# Fitting a minibinder to a DUF1795 domain-containing protein

The site on this DUF1795 domain-containing protein posed a problem of mixed chemistry. Its strands and loops set hydrophobic side chains among acids, bases and amides, so a binder had to cover nonpolar surface without stranding the polar groups beside it. Everything said here about binding, structures and outcomes alike, was computed rather than measured.

Target sequence: MSLYQRPALVHPDFGGIECFGSYWQGTLVLNDFEKPFRLIVRAKQEGPSSEQATAMSTLVTSLASIRRAATAPMTELHRESELLPDPAGMSGDRIWSYLEPEQIEVSDARYYRNGNGSIAILLIFNSTQNMDFSPAIETTDGRFRQVLSGT

Starting minibinder, 79 residues: PSVKEIAKKQIEKSKKEVKAKLLAKKDSLSDEELREYGKELMLEHLKEFIAAVGSEQKKLISDFKFEIRKVIGPVVESN

This is the structural model for those sequences.
């Protein structure tokens, strides 16, 4: 343990998190995924904003719907990248068996160029078929937006 | 040197190089372009890291990605 203790708190939406100046670090388990994600919340020493908390809460409430919306584009992304082990047999939720939780990143209010204050939350996965490949689900204010090919 | 020592040295080297390259482009690229450049740098350095530690080192590879993402974010999102 270091001589200095970083600011820490237990947040209703982010769990136990510790401040590293311009971001907070922790771990979070989401119900539709078996393994924990490492967590980054881009926030200063004052802690996560209410907008970030609301976005995370909305994401958690909608998680099944988000995963459902992400399934086809996630599968197609793997197909386009030639990363499907069984292209002909790919159906339903099978793509998720090739992905492991890696990291959640919660943006601050400046992530989107128009400056509208919307919060991006990225659910980043590691591909079991190719360690160079880290696809992600992008959500905006806790709602599905798109699948990203890398992060 | 041990695999963990190799990983530690490679992580610190890549953090410095990625940060420097992003900062060099910060004024000439939009935020979105800078994020895309960061992804390219991540991939380049990740391939070098895997070659150094071995593809079986899942935890070390995950640690590498986590550490590099921590460098890329602040550079792209700083004022």
């Amino acid at each position: 343990m270091s001589l200095y203790q970083r600011p820490a708190l237990v947040h209703p939406d982010f769990g136990g998190i510790e401040c590293f100046g311009s971001y907070w670090q922790g771990t979070l388990v989401l119900n539709d995924f078996e393994k924990p994600f490492r967590l980054i919340v881009r926030a200063k020493q004052e802690g996560p904003s209410s907008e970030q908390a609301t976005a995370m809460s909305t994401l958690v409430t909608s998680l099944a719907s988000i995963r459902r919306a992400a399934t086809a584009p996630m599968t197609e992304l793997h197909r386009e990248s030639e990363l499907l082990p069984d292209p002909a047999g790919m159906s339903g939720d099978r793509i998720w068996s090739y992905l492991e939780p890696e990291q959640i990143e919660v943006s601050d209010a400046r992530y989107y160029r128009n400056g509208n204050g919307s919060i991006a939350i990225l659910l980043i996965f590691n591909s079991t078929q190719n360690m160079d490949f880290s696809p992600a689900i992008e959500t905006t204010d806790g709602r599905f937006r798109q699948v990203l090919s890398g992060t | 040197p041990s695999v963990k020592e190799i990983a530690k040295k490679q992580i610190e080297k890549s953090k410095k190089e990625v940060k420097a390259k992003l900062l060099a482009k910060k004024d000439s690229l939009s935020d979105e372009e800078l994020r895309e450049y960061g992804k390219e740098l991540m991939l380049e350095h990740l391939k070098e890291f895997i070659a150094a530690v071995g593809s079986e080192q899942k935890k070390l590879i995950s640690d590498f990605k986590f550490e590099i993402r921590k460098v890329i974010g602040p550079v792209v999102e700083s004022n």

In the starting model, the binder's helix 3 lay across the target's strands, presenting D63, K65, F66, R69 and K70. Helix 2 met the target's loops, and the binder's C-terminal tail ran near target E105 and D108. Each mutant was made from the best design so far, the baseline, and compared with it.

## Y37F and E77M

With Y37F and E77M, predicted binding came out stronger than for the starting design. In the binder's tail, E77 had made a backbone hydrogen bond to target R110, but its carboxylate sat close to target E105 and D108. Methionine instead packed against target E105, S107 and Y111. Binder position 37, in helix 2, made no lasting contact as either residue. Elsewhere, binder K39 lost its hydrogen bond to the target G150 backbone, and binder K47 left target D132.

Relief of charge repulsion seemed the likeliest explanation, although the swaps were not tested separately. Both were carried forward.

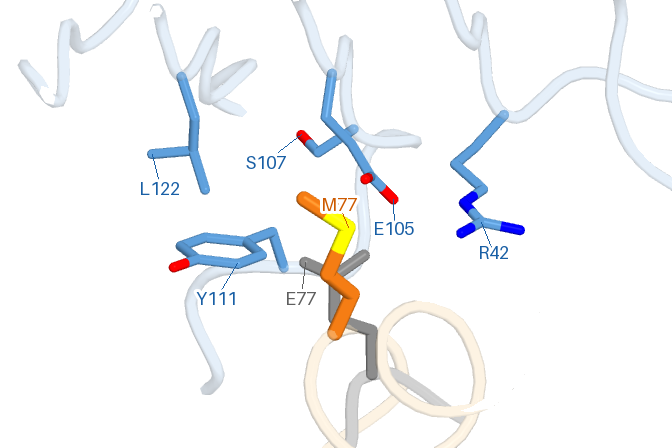
E77M near target R42, E105, S107, Y111 and L122, with the old binder laid onto the new pose, the old side chain gray, the new one orange and target residues blue. The close-ups each come from a single predicted structure, whose polar contacts are dashed; the discussion ignores those that don't recur across predictions.

## R69E

Predicted affinity was severely compromised by R69E. This helix 3 arginine had formed a salt bridge with target E102, hydrogen-bonded to target Q103, S134 and the T151 backbone, and rested against target I124. The mutant could not be placed reliably on the target. Glutamate is shorter and cannot donate those hydrogen bonds, and it presumably turned the attraction to target E102 into repulsion.

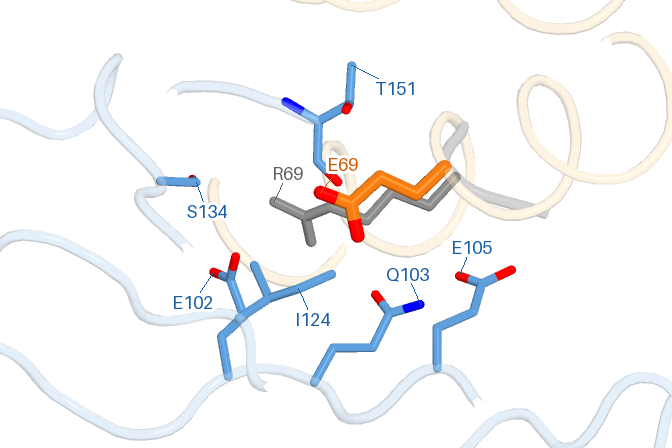
R69E, laid onto the earlier design's pose, with target E102, Q103, E105, I124, S134 and T151.

## K70F

Next came K70F, and computed affinity worsened sharply. The helix 3 lysine had lain against target Y23 and I40 while hydrogen-bonding to target Q25. Phenylalanine kept the packing but gave up the hydrogen bond, and binder K65 lost its salt bridge to target E102. The spot apparently suited a flexible hydrocarbon stem with a polar tip better than a rigid ring.

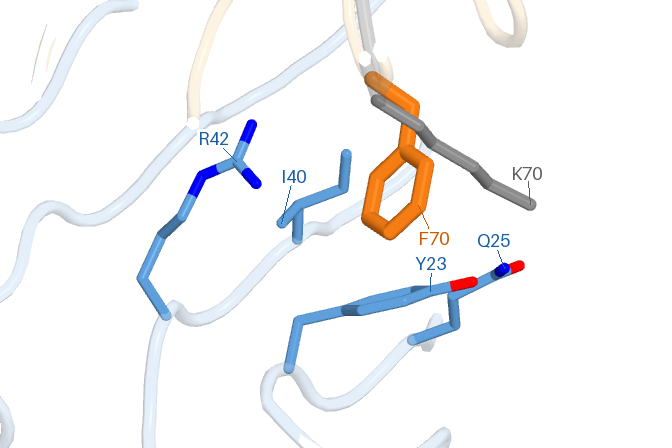
K70F with target Y23, Q25, I40 and R42.

## K39R and F66Y

The binder with K39R and F66Y was predicted to underperform the baseline. In helix 2, arginine stayed against target G150 and T151 but lacked the lysine's hydrogen bond to the target S149 backbone. In helix 3, tyrosine retained the phenylalanine's contacts with target Q25, R38, I40 and Q103 and added a hydrogen bond to the target L39 backbone. That bond may not have repaid the cost of stripping water from the hydroxyl, but either swap could have caused the decline.

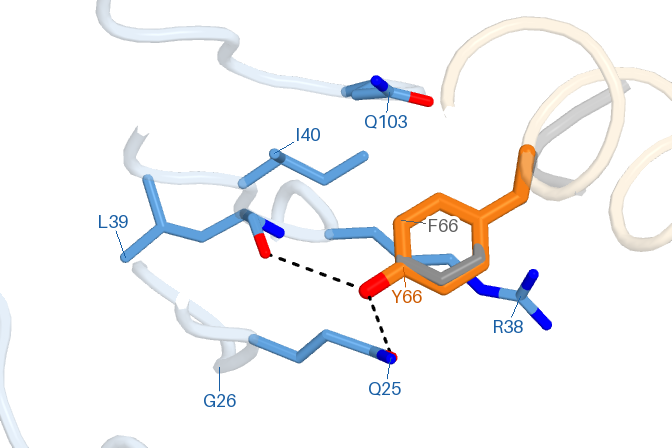
F66Y with target Q25, G26, R38, L39, I40 and Q103.

## M77Q

With M77Q, modelled binding came out about equal to the baseline. Glutamine still leaned on target Y111 and hydrogen-bonded to target E105, where methionine had only packed. The contact with target S107 went, as did that between binder K39 and target T151. Since both neutral residues served, avoiding a negative charge probably mattered more here than hydrophobicity. The baseline kept methionine.

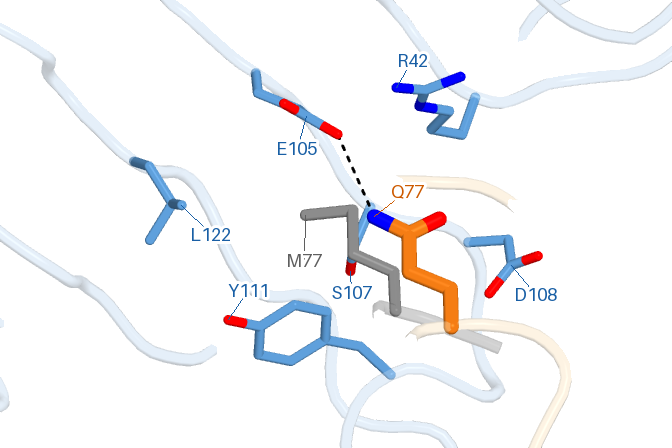
M77Q with target R42, E105, S107, D108, Y111 and L122.

## R35K

Predicted affinity was essentially unaltered by R35K. The helix 2 arginine had rested on target Y111, whereas lysine only grazed it. That contact seemed to contribute little, and the swap was not kept.

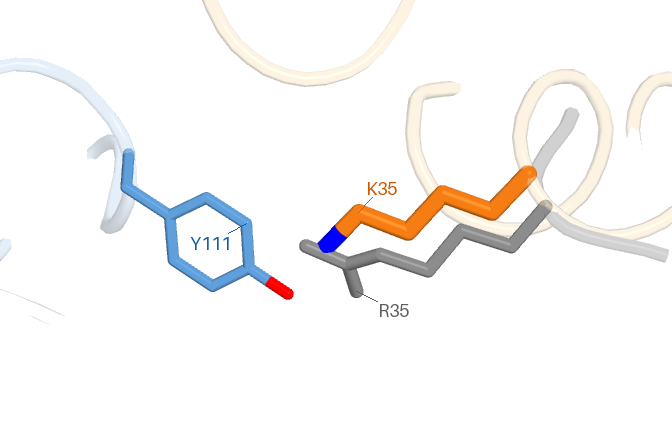
R35K with target Y111.

## K65L

The next swap was K65L, and computed affinity fell steeply. From helix 3, the lysine had paired with target E102 and donated hydrogen bonds to target N126 and the M131 backbone. With leucine, no trustworthy bound arrangement emerged. A short, branched hydrocarbon would have offered those polar groups nothing in exchange for their water.

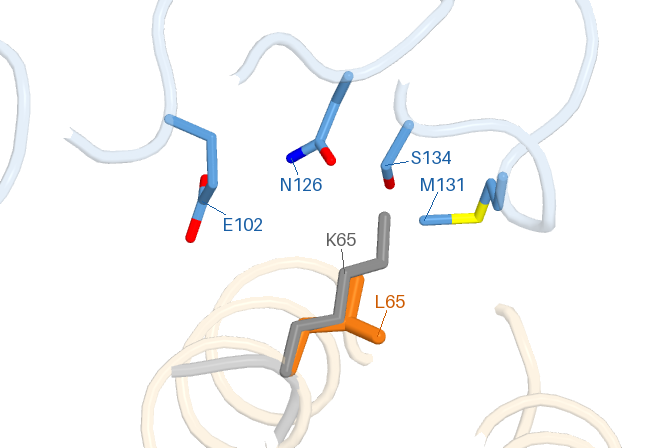
K65L with target E102, N126, M131 and S134.

## F66M

The F66M binder fell short of the baseline in predicted binding. Methionine reached target R38, I40 and Q103 but missed target Q25, which the ring had covered. Binder S62 gained a hydrogen bond to target R38, while binder R69 lost its bond to target S134 and binder M77 left target S107. The broad, flat phenyl ring probably filled this patch better and helped seat the neighbouring side chains.

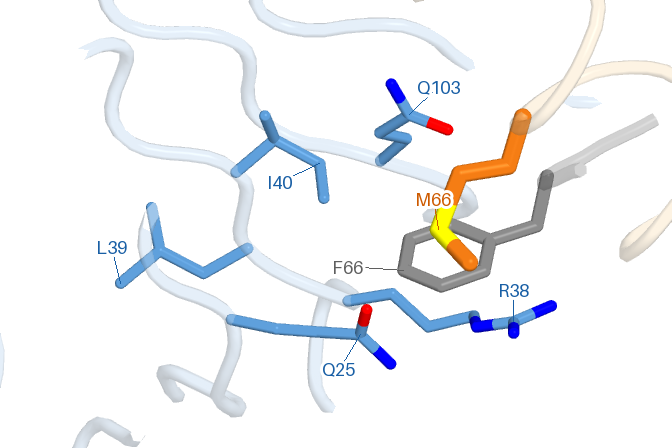
F66M with target Q25, R38, L39, I40 and Q103.

## K39Q and K70S

With K39Q and K70S, predicted binding came out far weaker than for the baseline. Binder K39 had touched the target's C-terminal S149, G150 and T151, and binder K70 had engaged target Y23, Q25 and I40. The mutant's placement was too uncertain to read new contacts from. Serine would be too short to reproduce the lysine's packing, and K70F had already marked that position as sensitive, but K39Q may have shared the blame.

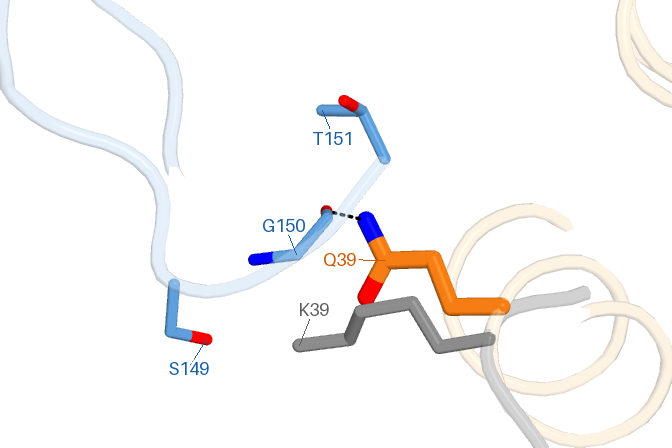
K39Q with target S149, G150 and T151.

## M77E and S78A

Modelled affinity was compromised by M77E with S78A. The restored glutamate gave up methionine's packing against target E105, S107 and Y111. It touched target R42 but again sat near the target acids E105 and D108. Binder residue 78 only brushed target R110, as either serine or alanine. This supported the repulsion argument without isolating it, and the baseline still carried just Y37F and E77M.

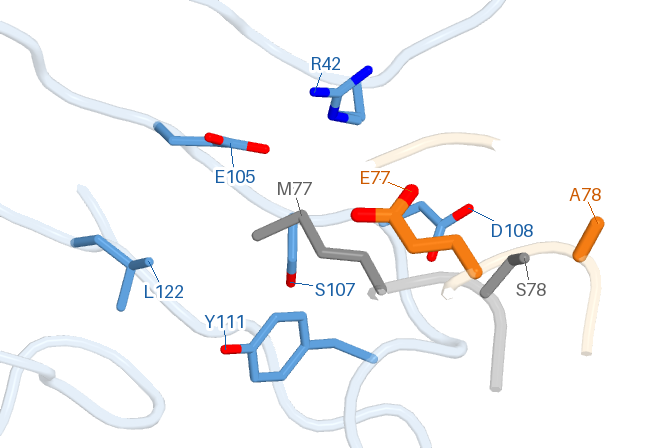
M77E and S78A with target R42, E105, S107, D108, Y111 and L122.

## I50K

Then came I50K, and predicted affinity improved. The helix 2 isoleucine had packed against target M131, whereas lysine formed a salt bridge with the adjacent D132. Binder R69 also gained a hydrogen bond to target T151. On this target loop, pairing the acid appeared to be worth more than a hydrophobic touch. I50K joined the baseline.

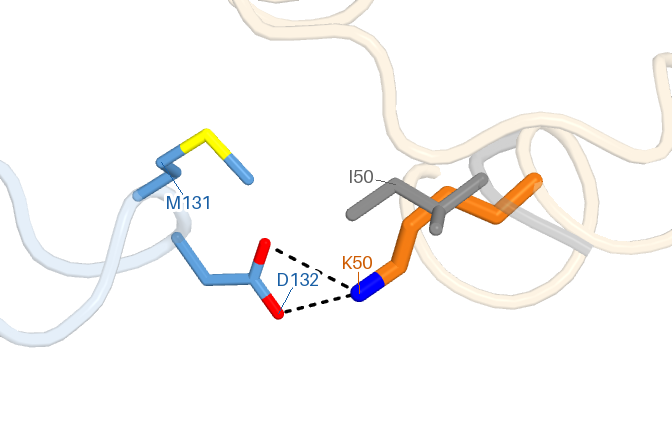
I50K with target M131 and D132.

## L46K and V76M

The binder with L46K and V76M roughly matched the baseline in computed binding. In helix 2, leucine had lain against target D132; lysine made a salt bridge to it and a hydrogen bond to the target M131 backbone. Binder K65, however, lost its own bonds to that backbone and to target S134. In the tail, valine had skimmed target Y111 and methionine found no stable partner, while binder M42 gained contact with target T151.

The new lysine may simply have traded interactions with binder K65, at an acid that binder K50 already served. Neither swap was kept.

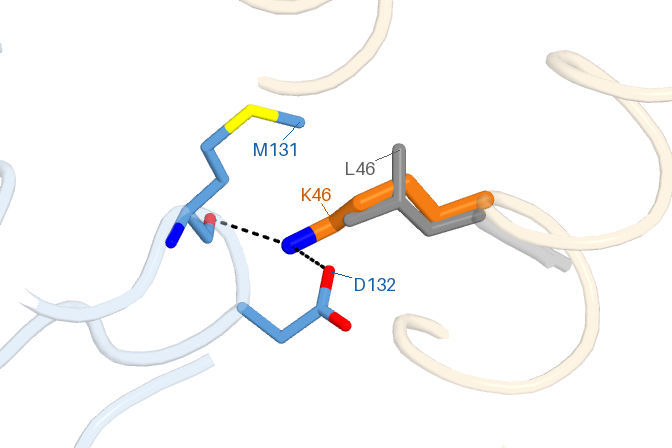
L46K with target M131 and D132.

## S55D

With S55D, predicted binding came out weaker than for the baseline. This binder loop position had no persistent target contact before or after, although binder R69 lost its hydrogen bond to target T151. The local contacts did not explain the result.

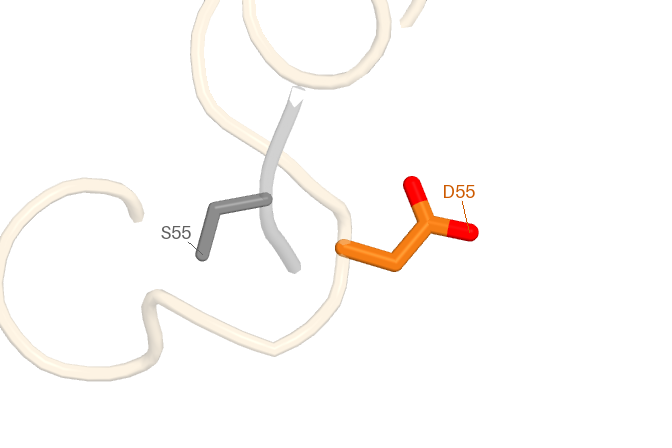
S55D, with the old binder laid onto the new pose and no target residue close enough to draw.

## G38K

Computed affinity improved with G38K. Neither residue at this helix 2 position held a contact with the target, but the binder shifted its pose. Binder M42 settled onto target T151, and binder S62 hydrogen-bonded to target E102 and, through the backbone, to target R38. In exchange, binder K39 let go of target S149 and G150, and binder L46 left target D132.

Glycine is a poor helix former, so replacing it may have steadied helix 2 or altered its packing, an indirect effect that the contacts could not establish. G38K was carried forward.

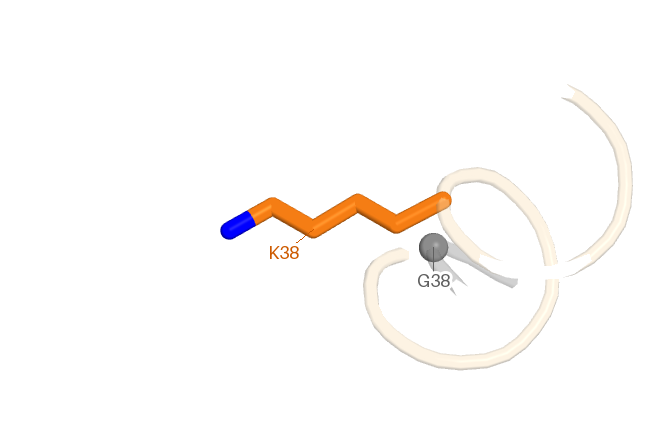
G38K, with no target residue close enough to draw.

## M42S

The next mutant carried M42S, and its predicted affinity worsened. Serine in helix 2 hydrogen-bonded to target T151, where methionine had packed. Binder S62 and K65 gained hydrogen bonds to target N126, and binder L46 returned to target D132. However, binder K58 lost its salt bridge with target E100, and binder K65 and V75 came off target T151. The added hydrogen bonds apparently did not make up for the lost packing and charge pairing.

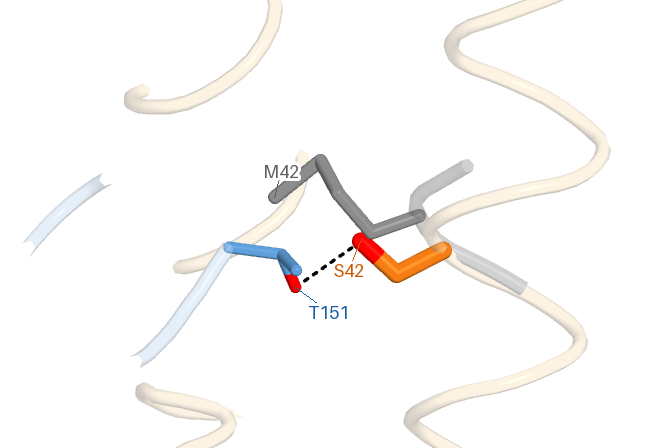
M42S with target T151.

## M42N and K65Q

The binder with M42N and K65Q was predicted to underperform the baseline by a wide margin. Both original residues had packed against target T151, and in this pose binder K65 hydrogen-bonded to target S134 and the M131 backbone. The two amides scarcely reached target T151. The binder's tail also lost its main-chain hydrogen bonds, from V75 to target T151 and from M77 to target S149. The damage could not be divided between the swaps, but it agreed with M42S and K65L in suggesting that both long side chains mattered.

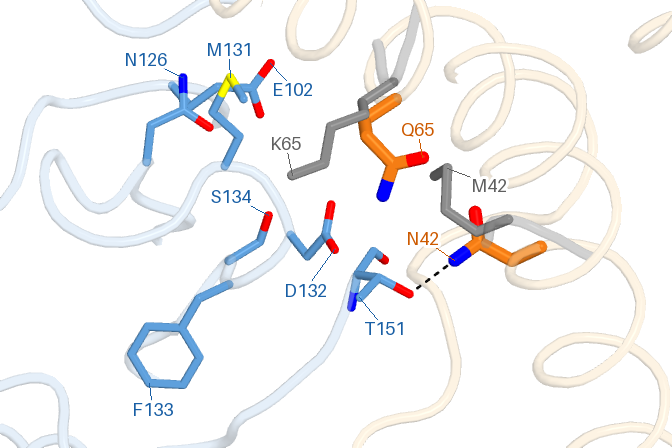
K65Q and M42N with target E102, N126, M131, D132, F133, S134 and T151.

## N79R

With N79R, modelled binding came out about level with the baseline. The binder's terminal asparagine had hydrogen-bonded to the target V147 backbone. Arginine instead lay against target L77 and paired with target E80, while binder L46 regained target D132. One set of contacts seemed to replace another of similar worth, perhaps because a chain end is costly to pin down. Asparagine stayed.

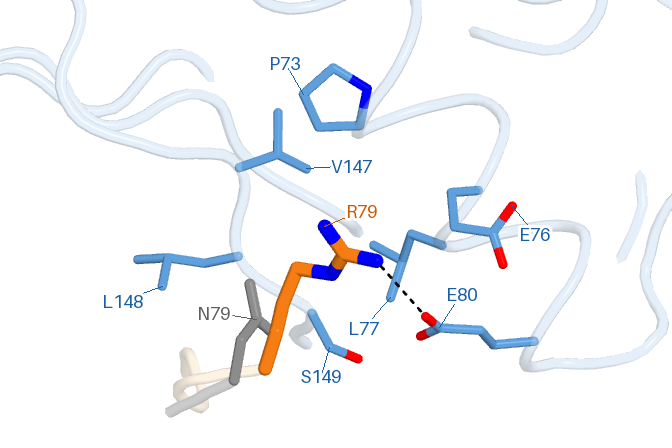
N79R with target P73, E76, L77, E80, V147, L148 and S149.

## L43V and K58R

Predicted affinity was little altered by L43V with K58R. In helix 2, the shorter valine lost leucine's contact with target T151. In helix 3, arginine preserved the salt bridge to target E100, adding a hydrogen bond to the target S127 backbone and packing against target M131. The swaps may have offset each other, or each may have mattered little. Neither was kept.

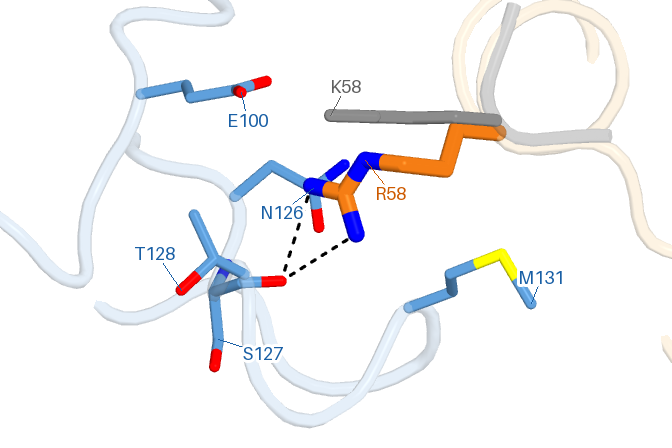
K58R with target E100, N126, S127, T128 and M131.

## The design with Y37F, G38K, I50K and E77M

The best design overall combined Y37F, G38K, I50K and E77M. It was predicted to bind far better than the starting design, and its interface was modelled with confidence.

Final sequence: PSVKEIAKKQIEKSKKEVKAKLLAKKDSLSDEELREFKKELMLEHLKEFKAAVGSEQKKLISDFKFEIRKVIGPVVMSN

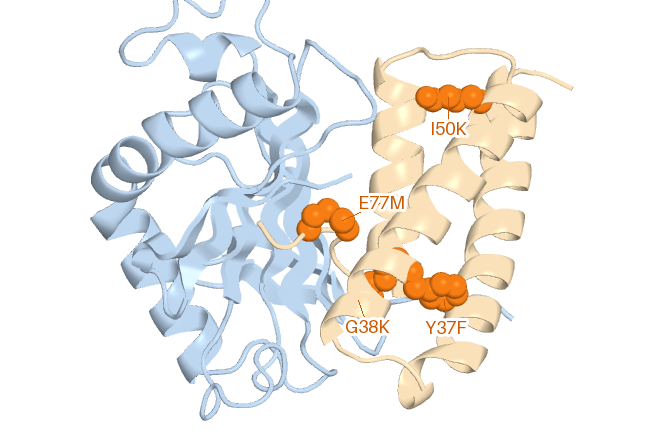
The whole final complex, with the target pale blue, the binder pale orange and the side chains that differ from the start as orange spheres.

## What this target wanted from a binder

The predictions favored an interface built on the binder's helix 3. There they preferred arginine at 69 for target E102, Q103 and S134, lysine at 65 for the polar groups around target M131 and S134, and lysine at 70 to lie along target Y23 and I40 while reaching Q25. Phenylalanine at binder position 66 covered the patch around target I40. Binder K58 and D63 added salt bridges to target E100 and R38, respectively.

In helix 2, the models favored lysine at 50 facing target D132, methionine at 42 against target T151, and lysine over glycine at 38, despite its lack of direct contact. The binder's tail fared best with a neutral residue at 77. In the final pose it paired its main chain with target S149 and T151, with binder V76 against target L122 and L148.

The predictions argued most strongly against giving up the long basic side chains at binder positions 65, 69 and 70. They also disfavored losing the ring at 66, shortening 42, and placing an acid at 55 or, probably, 77. An extra hydrogen bond or salt bridge did not reliably raise predicted affinity, and had to be weighed against the contacts lost with it.